Fitting a nanobody to a bacterial GIY-YIG domain-containing protein

An exposed strand edge offers backbone hydrogen bonds, a nonpolar patch needs covering, and arginine and lysine combine greasy stems with charged tips. This site on a bacterial GIY-YIG domain-containing protein presented all three to a single nanobody. The complexes described here were modeled, and every binding outcome was a prediction drawn from them, not a measurement.

Target sequence: MKKGRKREWAVYILRCGDGSLYTGIAKDVAARVERHRRGKGAAYTRTHLPVRLVYQEPRRTRSSALIREAQIKRMSRSSKKKMICGRYAGIDKIQN

Starting nanobody, numbered sequentially along its chain: EVQLVESGGGVVQPGRSLRLSCAASGFTLSDYNMHWVRQAPGKGLEWIGNIFYDGDTYYNPSLKSLVTISRDDSTNTLYLQMNSLRAEDTAIYYCARTGPYYTYGGREFVSWGKGTLVTVSS

A model of the two together, with the target as the first chain:
């Protein structure tokens, strides 16, 4: 059971109200997503509510998170979707 | 209580079609990425495909021409349509729910059903 806040960076992806995908970075993904939900995030997400977290990827440093964010932003929508859900292709075992 | 109940399995002749159902309760299907997987006798689990929360589908390349995944949000039911069935499609078929989002590097399998047996036999 964790009692403190993690301080690792993460790259995250939100599903927006029109189905579009928004990529960002944060140290506290849950807090950042909540700010987006309340309309206090980015200009894009503010006009495309509601938003929902669909992906996160921990990174050790802010620089690594920024590099990864740029990589993800260059990906096609199809490639992003495969990344979000295609990670389970060839799954060994499904657990409850 | 999260529950997934597969149905529609049985014995079918080669070349026929079959539609499996997965009735979900305790959660809304469109909030999650949902998957179908199967296990043939004596083999490991094989991923069939999924349906993304926006309705887009992705399939195992080896099966993509034979299967279609769909969802009826009004009945909270997931479907697997299988066509041109072959003996090698004999397996227990499962639907599975992962968490509402994917964390890279994690193993996040949340719930799956008991499965429904499909036997393809002449």
């Amino acid at each position: 059971m964790k009692k403190g806040r993690k301080r690792e960076w993460a790259v995250y992806i939100l599903r927006c109200g029109d189905g579009s995908l928004y990529t960002g970075i944060a140290k506290d993904v849950a807090a950042r997503v909540e700010r987006h939900r309340r309309g206090k995030g980015a200009a894009y997400t503010r006009t495309h509510l509601p938003v929902r977290l669909v992906y996160q990827e921990p990174r050790r440093t802010r620089s690594s998170a920024l590099i990864r964010e740029a990589q993800i932003k260059r990906m096609s929508r199809s490639s992003k979707k495969k990344m979000i859900c295609g990670r389970y292709a060839g799954i060994d075992k499904i657990q409850n | 209580e999260v529950q997934l109940v597969e149905s529609g399995g049985g014995v079918v002749q080669p070349g026929r079609s079959l539609r499996l159902s997965c009735a979900a309760s305790g959660f809304t299907l469109s909030d999650y990425n949902m998957h179908w997987v199967r296990q043939a006798p004596g083999k490991g689990l094989e991923w069939i495909g999924n349906i993304f929360y926006d309705g887009d589908t992705y399939y195992n390349p080896s099966l993509k021409s034979l299967v279609t995944i769909s969802r009826d949000d009004s009945t909270n039911t997931l479907y697997l349509q299988m066509n041109s069935l072959r003996a090698e499609d004999t397996a227990i078929y499962y639907c599975a729910r992962t968490g509402p989002y994917y964390t890279y590097g994690g193993r996040e399998f949340v719930s799956w059903g008991k499965g429904t047996l499909v036997t393809v036999s002449s």

At the start, the nanobody's CDR3 loop paired with the target strand at Val54 and Gln56. CDR2 met the helix bearing target Lys81, Ile84 and Cys85, while framework residues touched the target's tail. Each design was made from the best so far, called the baseline, and compared with it. Residues belong to the nanobody unless marked as the target's.

1. The first design combined Y101Q, R107W and F109Y in CDR3. Tyr101 had rested against target Leu53, Val54 and Gln56, while Arg107 and Phe109 grazed target Asp92 and Asn96, respectively. Predicted binding was weaker. No reliable pose emerged, and the three changes could not be judged separately.

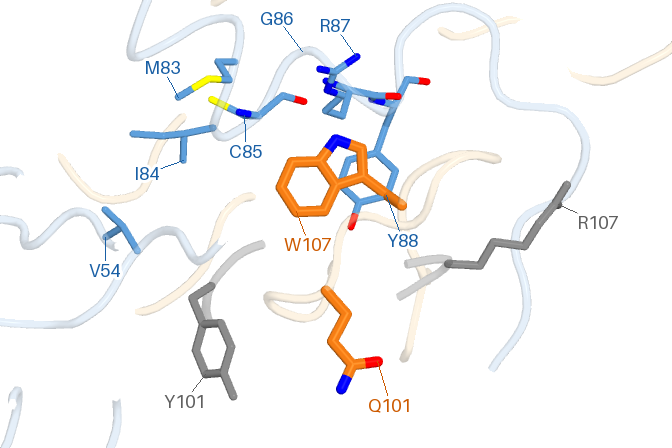
Y101Q and R107W overlaid on the earlier pose near target Val54, Ile84 and Tyr88, with old side chains gray, new ones orange and target residues blue. Throughout, dashed lines are the polar contacts of just the one model drawn; a bond that most other predictions lack is treated as absent in the text.

2. D54Y replaced a CDR2 aspartate that formed salt bridges with target Arg77 and Lys81. The design was predicted to bind better and became the baseline. Tyr54 lay against target Arg15, while Tyr53 moved from that residue to target Arg52. Covering both arginines with rings may have outweighed the lost charge pairs.

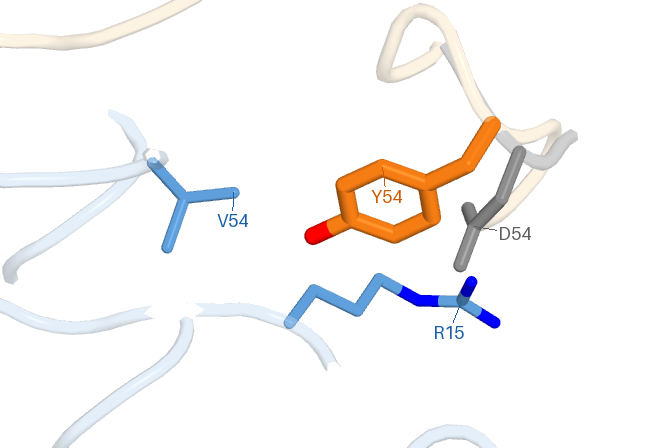
D54Y beside target Arg15 and Val54, with the old binder overlaid on the new pose.

3. Y102M altered the center of the CDR3 pairing, where Tyr102 made backbone hydrogen bonds to target Val54 and Gln56 and touched target Tyr55 and Gly86. The change was expected to hurt. The binder could not be placed with confidence; perhaps flexible methionine braced the pairing less well.

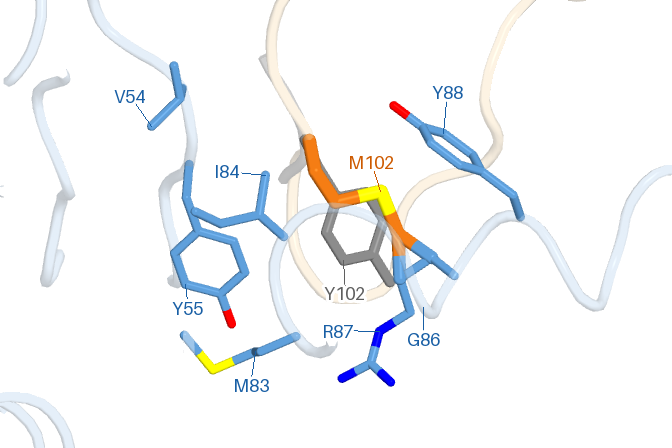
Y102M among target Val54, Tyr55 and Gly86.

4. N50W, Y53F and T103Y came together. In CDR2, Asn50 had brushed target Cys85 and Tyr53 had contacted target Arg52 and Val54; in CDR3, Thr103 had hydrogen-bonded to target Gln56 and touched target Pro58. This design was far inferior by the score, with no dependable pose. Added bulk or the loss of threonine's hydrogen bond could have contributed.

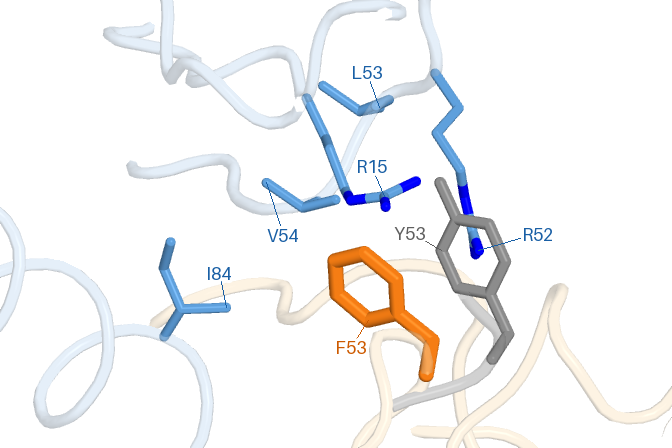
Y53F near target Arg15, Arg52 and Val54.

5. Y102R put arginine in place of the strand-pairing tyrosine beside target Tyr55 and Gly86. Predicted binding was about the same, and the baseline kept tyrosine. Arg102 preserved those contacts, reached target Ile84 and hydrogen-bonded to the backbone of target Met83. A long side chain with a flat, polar end apparently could stand in for the ring.

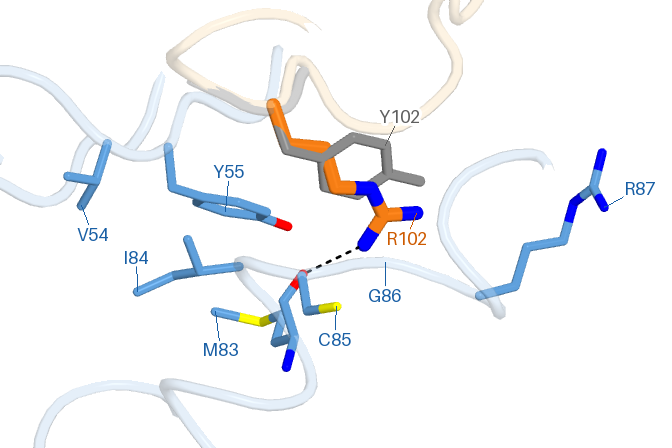
Y102R with target Tyr55, Met83 and Ile84.

6. Y58E introduced an acid where CDR2 Tyr58 leaned on target Lys82 and Cys85. The result was expected to be a far weaker binder, and its pose was uncertain. Any attraction to the nearby lysines seemingly failed to replace the ring's packing.

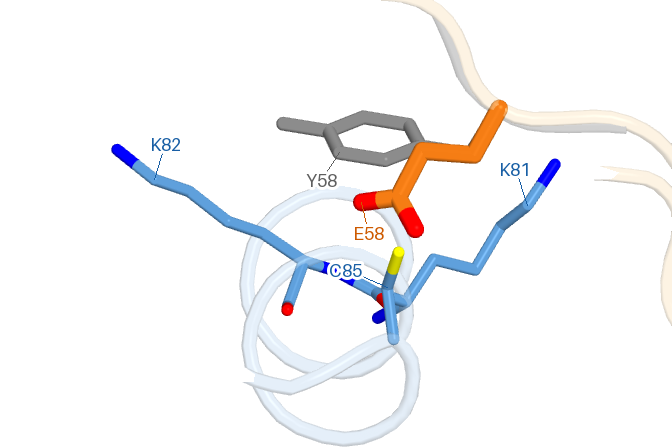
Y58E overlaid on the earlier pose beside target Lys81, Lys82 and Cys85.

7. Y101V shortened the CDR3 side chain lying against target Leu53, Val54 and Gln56. Predicted binding was stronger, so Val101 joined Tyr54 in the baseline. Valine nestled against target Leu53 and Tyr55. Meanwhile, Tyr53 exchanged its contact with target Val54 for a hydrogen bond to the backbone of target Leu53, and Asp56 gained a salt bridge to target Arg15. A compact, strand-favoring residue may have let both loops settle better.

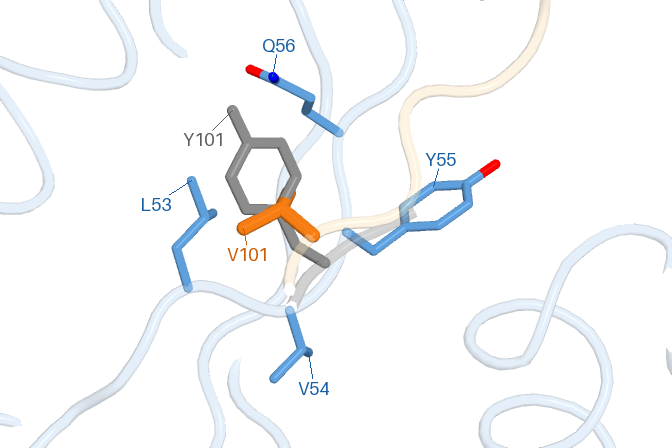
Y101V against target Leu53, Val54, Tyr55 and Gln56.

8. Y58D placed a short acid where Tyr58 now touched target Lys81, Lys82 and Cys85. The design was predicted to bind worse. Asp58 only grazed target Cys85, and the pose shifted, with Val110 meeting target Ile94. Aspartate probably covered too little of the helix.

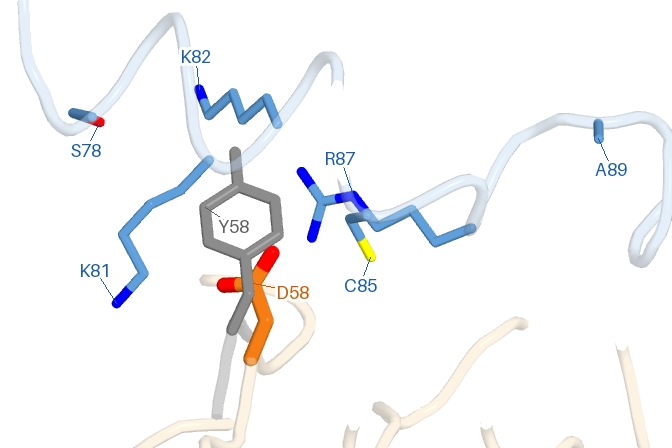
Y58D near target Lys81, Lys82 and Cys85.

9. D31E, Y53W and Y102M spanned all three CDR loops. Asp31 had no lasting contact in this baseline, Tyr53 engaged target Arg52 and Leu53, and Tyr102 paired with the target strand. Predicted binding was far weaker, without a trustworthy pose. Y102M had been unfavorable alone, making it a suspect, but the other changes' shares were unknown.

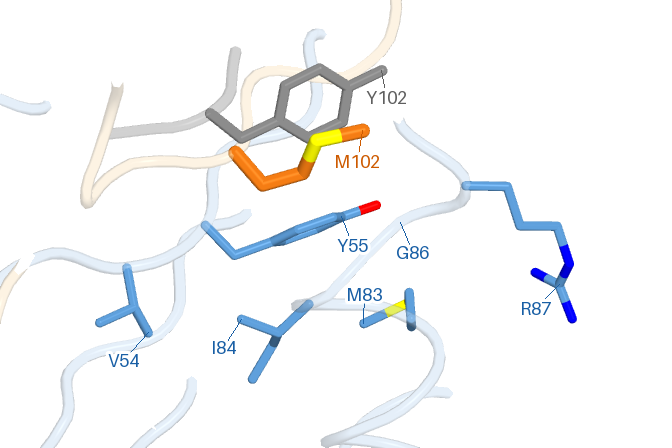
Y102M beside target Tyr55, Ile84 and Gly86.

10. Y58Q substituted a neutral amide for the ring on target Lys81, Lys82 and Cys85. It was inferior by the score. Gln58 merely skimmed those residues, suggesting that lost packing, and not just negative charge, had troubled the acids at this position.

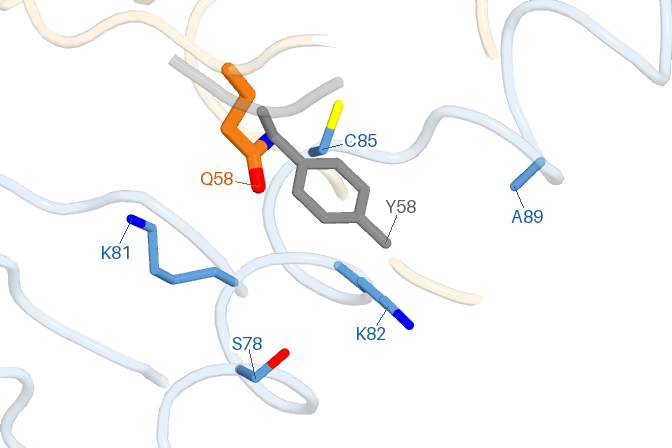
Y58Q facing target Lys81, Lys82 and Cys85.

11. D56Y exchanged another CDR2 aspartate for tyrosine, this one salt-bridged to target Arg15 and Arg77. The change was expected to hurt greatly. No convincing pose was found, but charge pairing appeared to matter more here than at nanobody position 54.

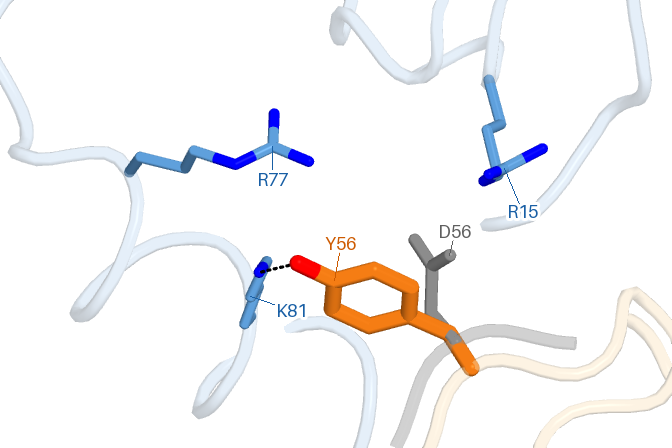
D56Y among target Arg15, Arg77 and Lys81.

12. Y102L set a branched hydrocarbon where Tyr102 paired with the strand and touched target Tyr55 and Gly86. This design was predicted to bind far worse, and its placement was unresolved. Like methionine, leucine lacked the flat, polar end shared by tyrosine and arginine, so hydrophobicity alone seemed insufficient.

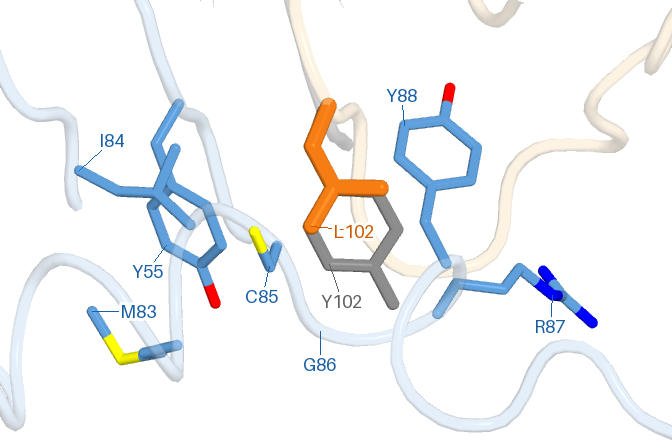
Y102L near target Tyr55, Met83 and Gly86.

13. Y58A, P100I and Y102F were combined. Tyr58 had covered the target helix, Pro100 had lightly touched target Leu53 and Val54, and Tyr102 had lain along the target strand. The design was far inferior by the score and gave no reliable pose. Loss of a ring, of proline's rigidity or of a hydroxyl could each have mattered.

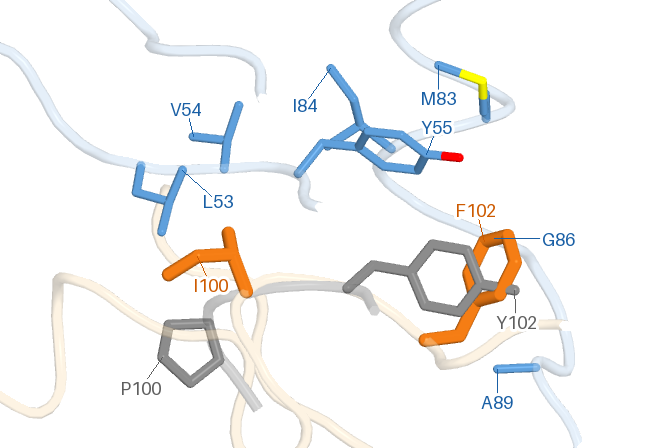
Y102F and P100I with target Leu53, Val54 and Tyr55.

14. F52K replaced the CDR2 phenylalanine resting on target Ile84 and Cys85. A far weaker binder was expected. Although the pose was uncertain, lysine plausibly suited neither this nonpolar patch nor the positive charges around it.

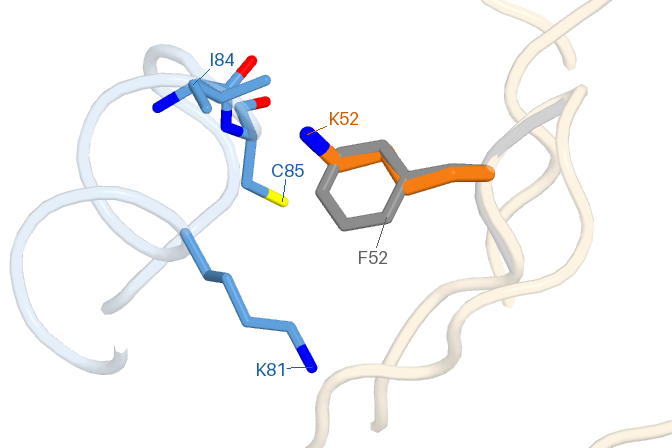
F52K overlaid on the earlier pose near target Lys81, Ile84 and Cys85.

15. Y58A, now alone, removed the ring from target Lys81, Lys82 and Cys85. Predicted binding was weaker. Ala58 held no steady contact, and a new one between framework Trp47 and target Arg87 apparently did not compensate.

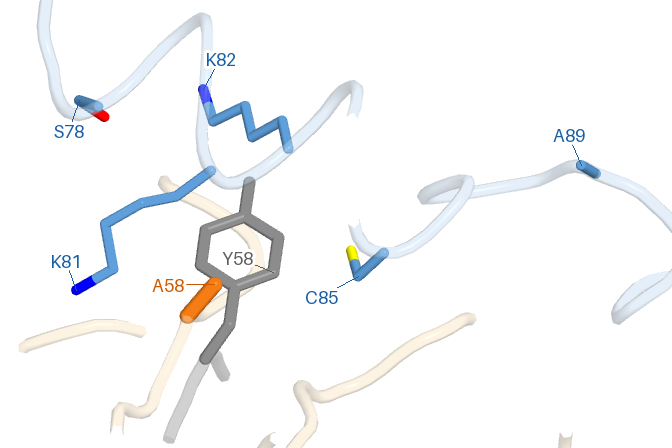
Y58A opposite target Lys81, Lys82 and Cys85.

16. E108D shortened a CDR3 glutamate that just reached target Arg87. The change was expected to hurt. Asp108 made no persistent contact, although Tyr102 gained one with target Tyr88. The shorter acid may have held its charge too far from the arginine, though so faint a contact explained little.

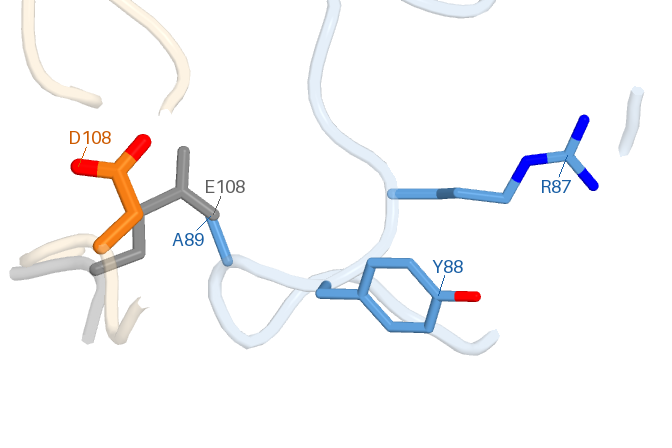
E108D near target Arg87, Tyr88 and Ala89.

17. Y53Q, Y54Q and Y104M replaced three tyrosines. Tyr53 had engaged target Arg52 and Leu53, and Tyr54 had covered target Arg15 and Val54. Tyr104 had touched target Tyr55 and Glu57 while pairing its backbone with target Gln56. The design was predicted to bind far worse and could not be placed reliably. Lost aromatic packing was a likely cause, though no single ring could be blamed.

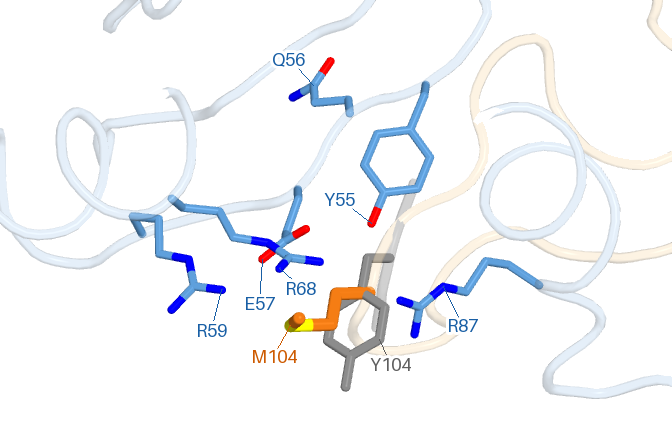
Y104M beside target Tyr55, Gln56 and Glu57.

18. F52Y, Y53W and Y54W enlarged three neighboring CDR2 side chains. Phe52 had rested on target Ile84 and Cys85, Tyr53 had engaged target Arg52 and Leu53, and Tyr54 had covered target Arg15 and Val54. Predicted binding was far stronger, and this design became the baseline. Tyr52 touched target Cys85 and hydrogen-bonded to its backbone. Trp53 spread over target Arg15, Arg52 and Val54, and Trp54 over target Arg15, Val54 and Cys85. Asp31 regained a salt bridge with target Arg52, while Asp56 lost its bridge to target Arg15. Broader rings and the added hydroxyl probably fitted the surface more fully, but the credit belonged to the group.

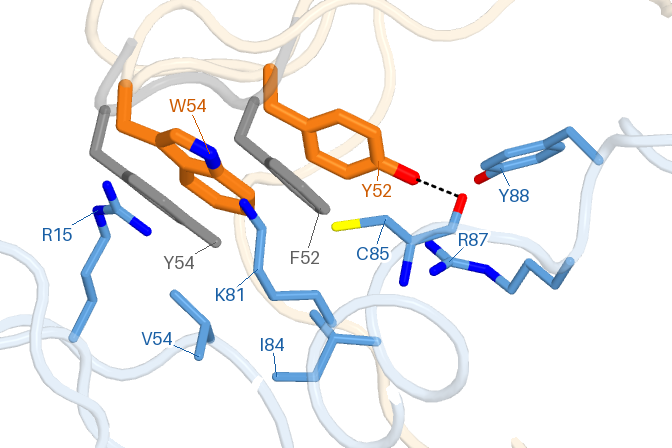
Y54W and F52Y with target Arg15, Val54, Ile84 and Cys85.

Design 18 was the best overall. It carried F52Y, Y53W, D54W and Y101V relative to the start, had a confidently modeled interface, and was predicted to bind far better than the starting nanobody.

Final sequence: EVQLVESGGGVVQPGRSLRLSCAASGFTLSDYNMHWVRQAPGKGLEWIGNIYWWGDTYYNPSLKSLVTISRDDSTNTLYLQMNSLRAEDTAIYYCARTGPVYTYGGREFVSWGKGTLVTVSS

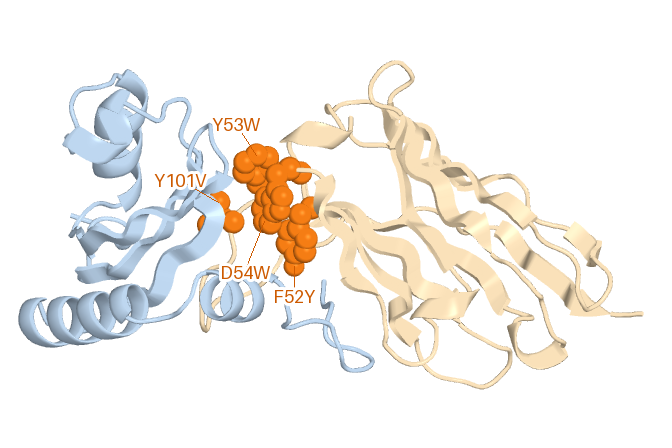
The whole final complex, with the target pale blue, the nanobody pale orange and side chains that differ from the start as orange spheres.

For this target, the predictions favored a CDR3 that paired its backbone with target Val54 and Gln56 through nanobody positions 102 and 104. Compact valine was preferred to tyrosine at 101, and 102 accepted tyrosine or arginine, both long and polar-tipped. Thr103 and Tyr104 completed this stretch, and framework Trp47 and Trp112 met the target's tail, though none was tested alone.

In CDR2, the predictions favored aromatic cover: Tyr52 and Tyr58 on target Cys85, and Trp53 and Trp54 across target Arg15 and Val54. They also favored keeping Asp56 and Glu108, which finally paired with target Lys81 and Arg87, respectively. The changes to avoid in the nanobody were lysine at 52, tyrosine at 56, small or polar replacements for the ring at 58, methionine or leucine at 102, and a shorter acid at 108.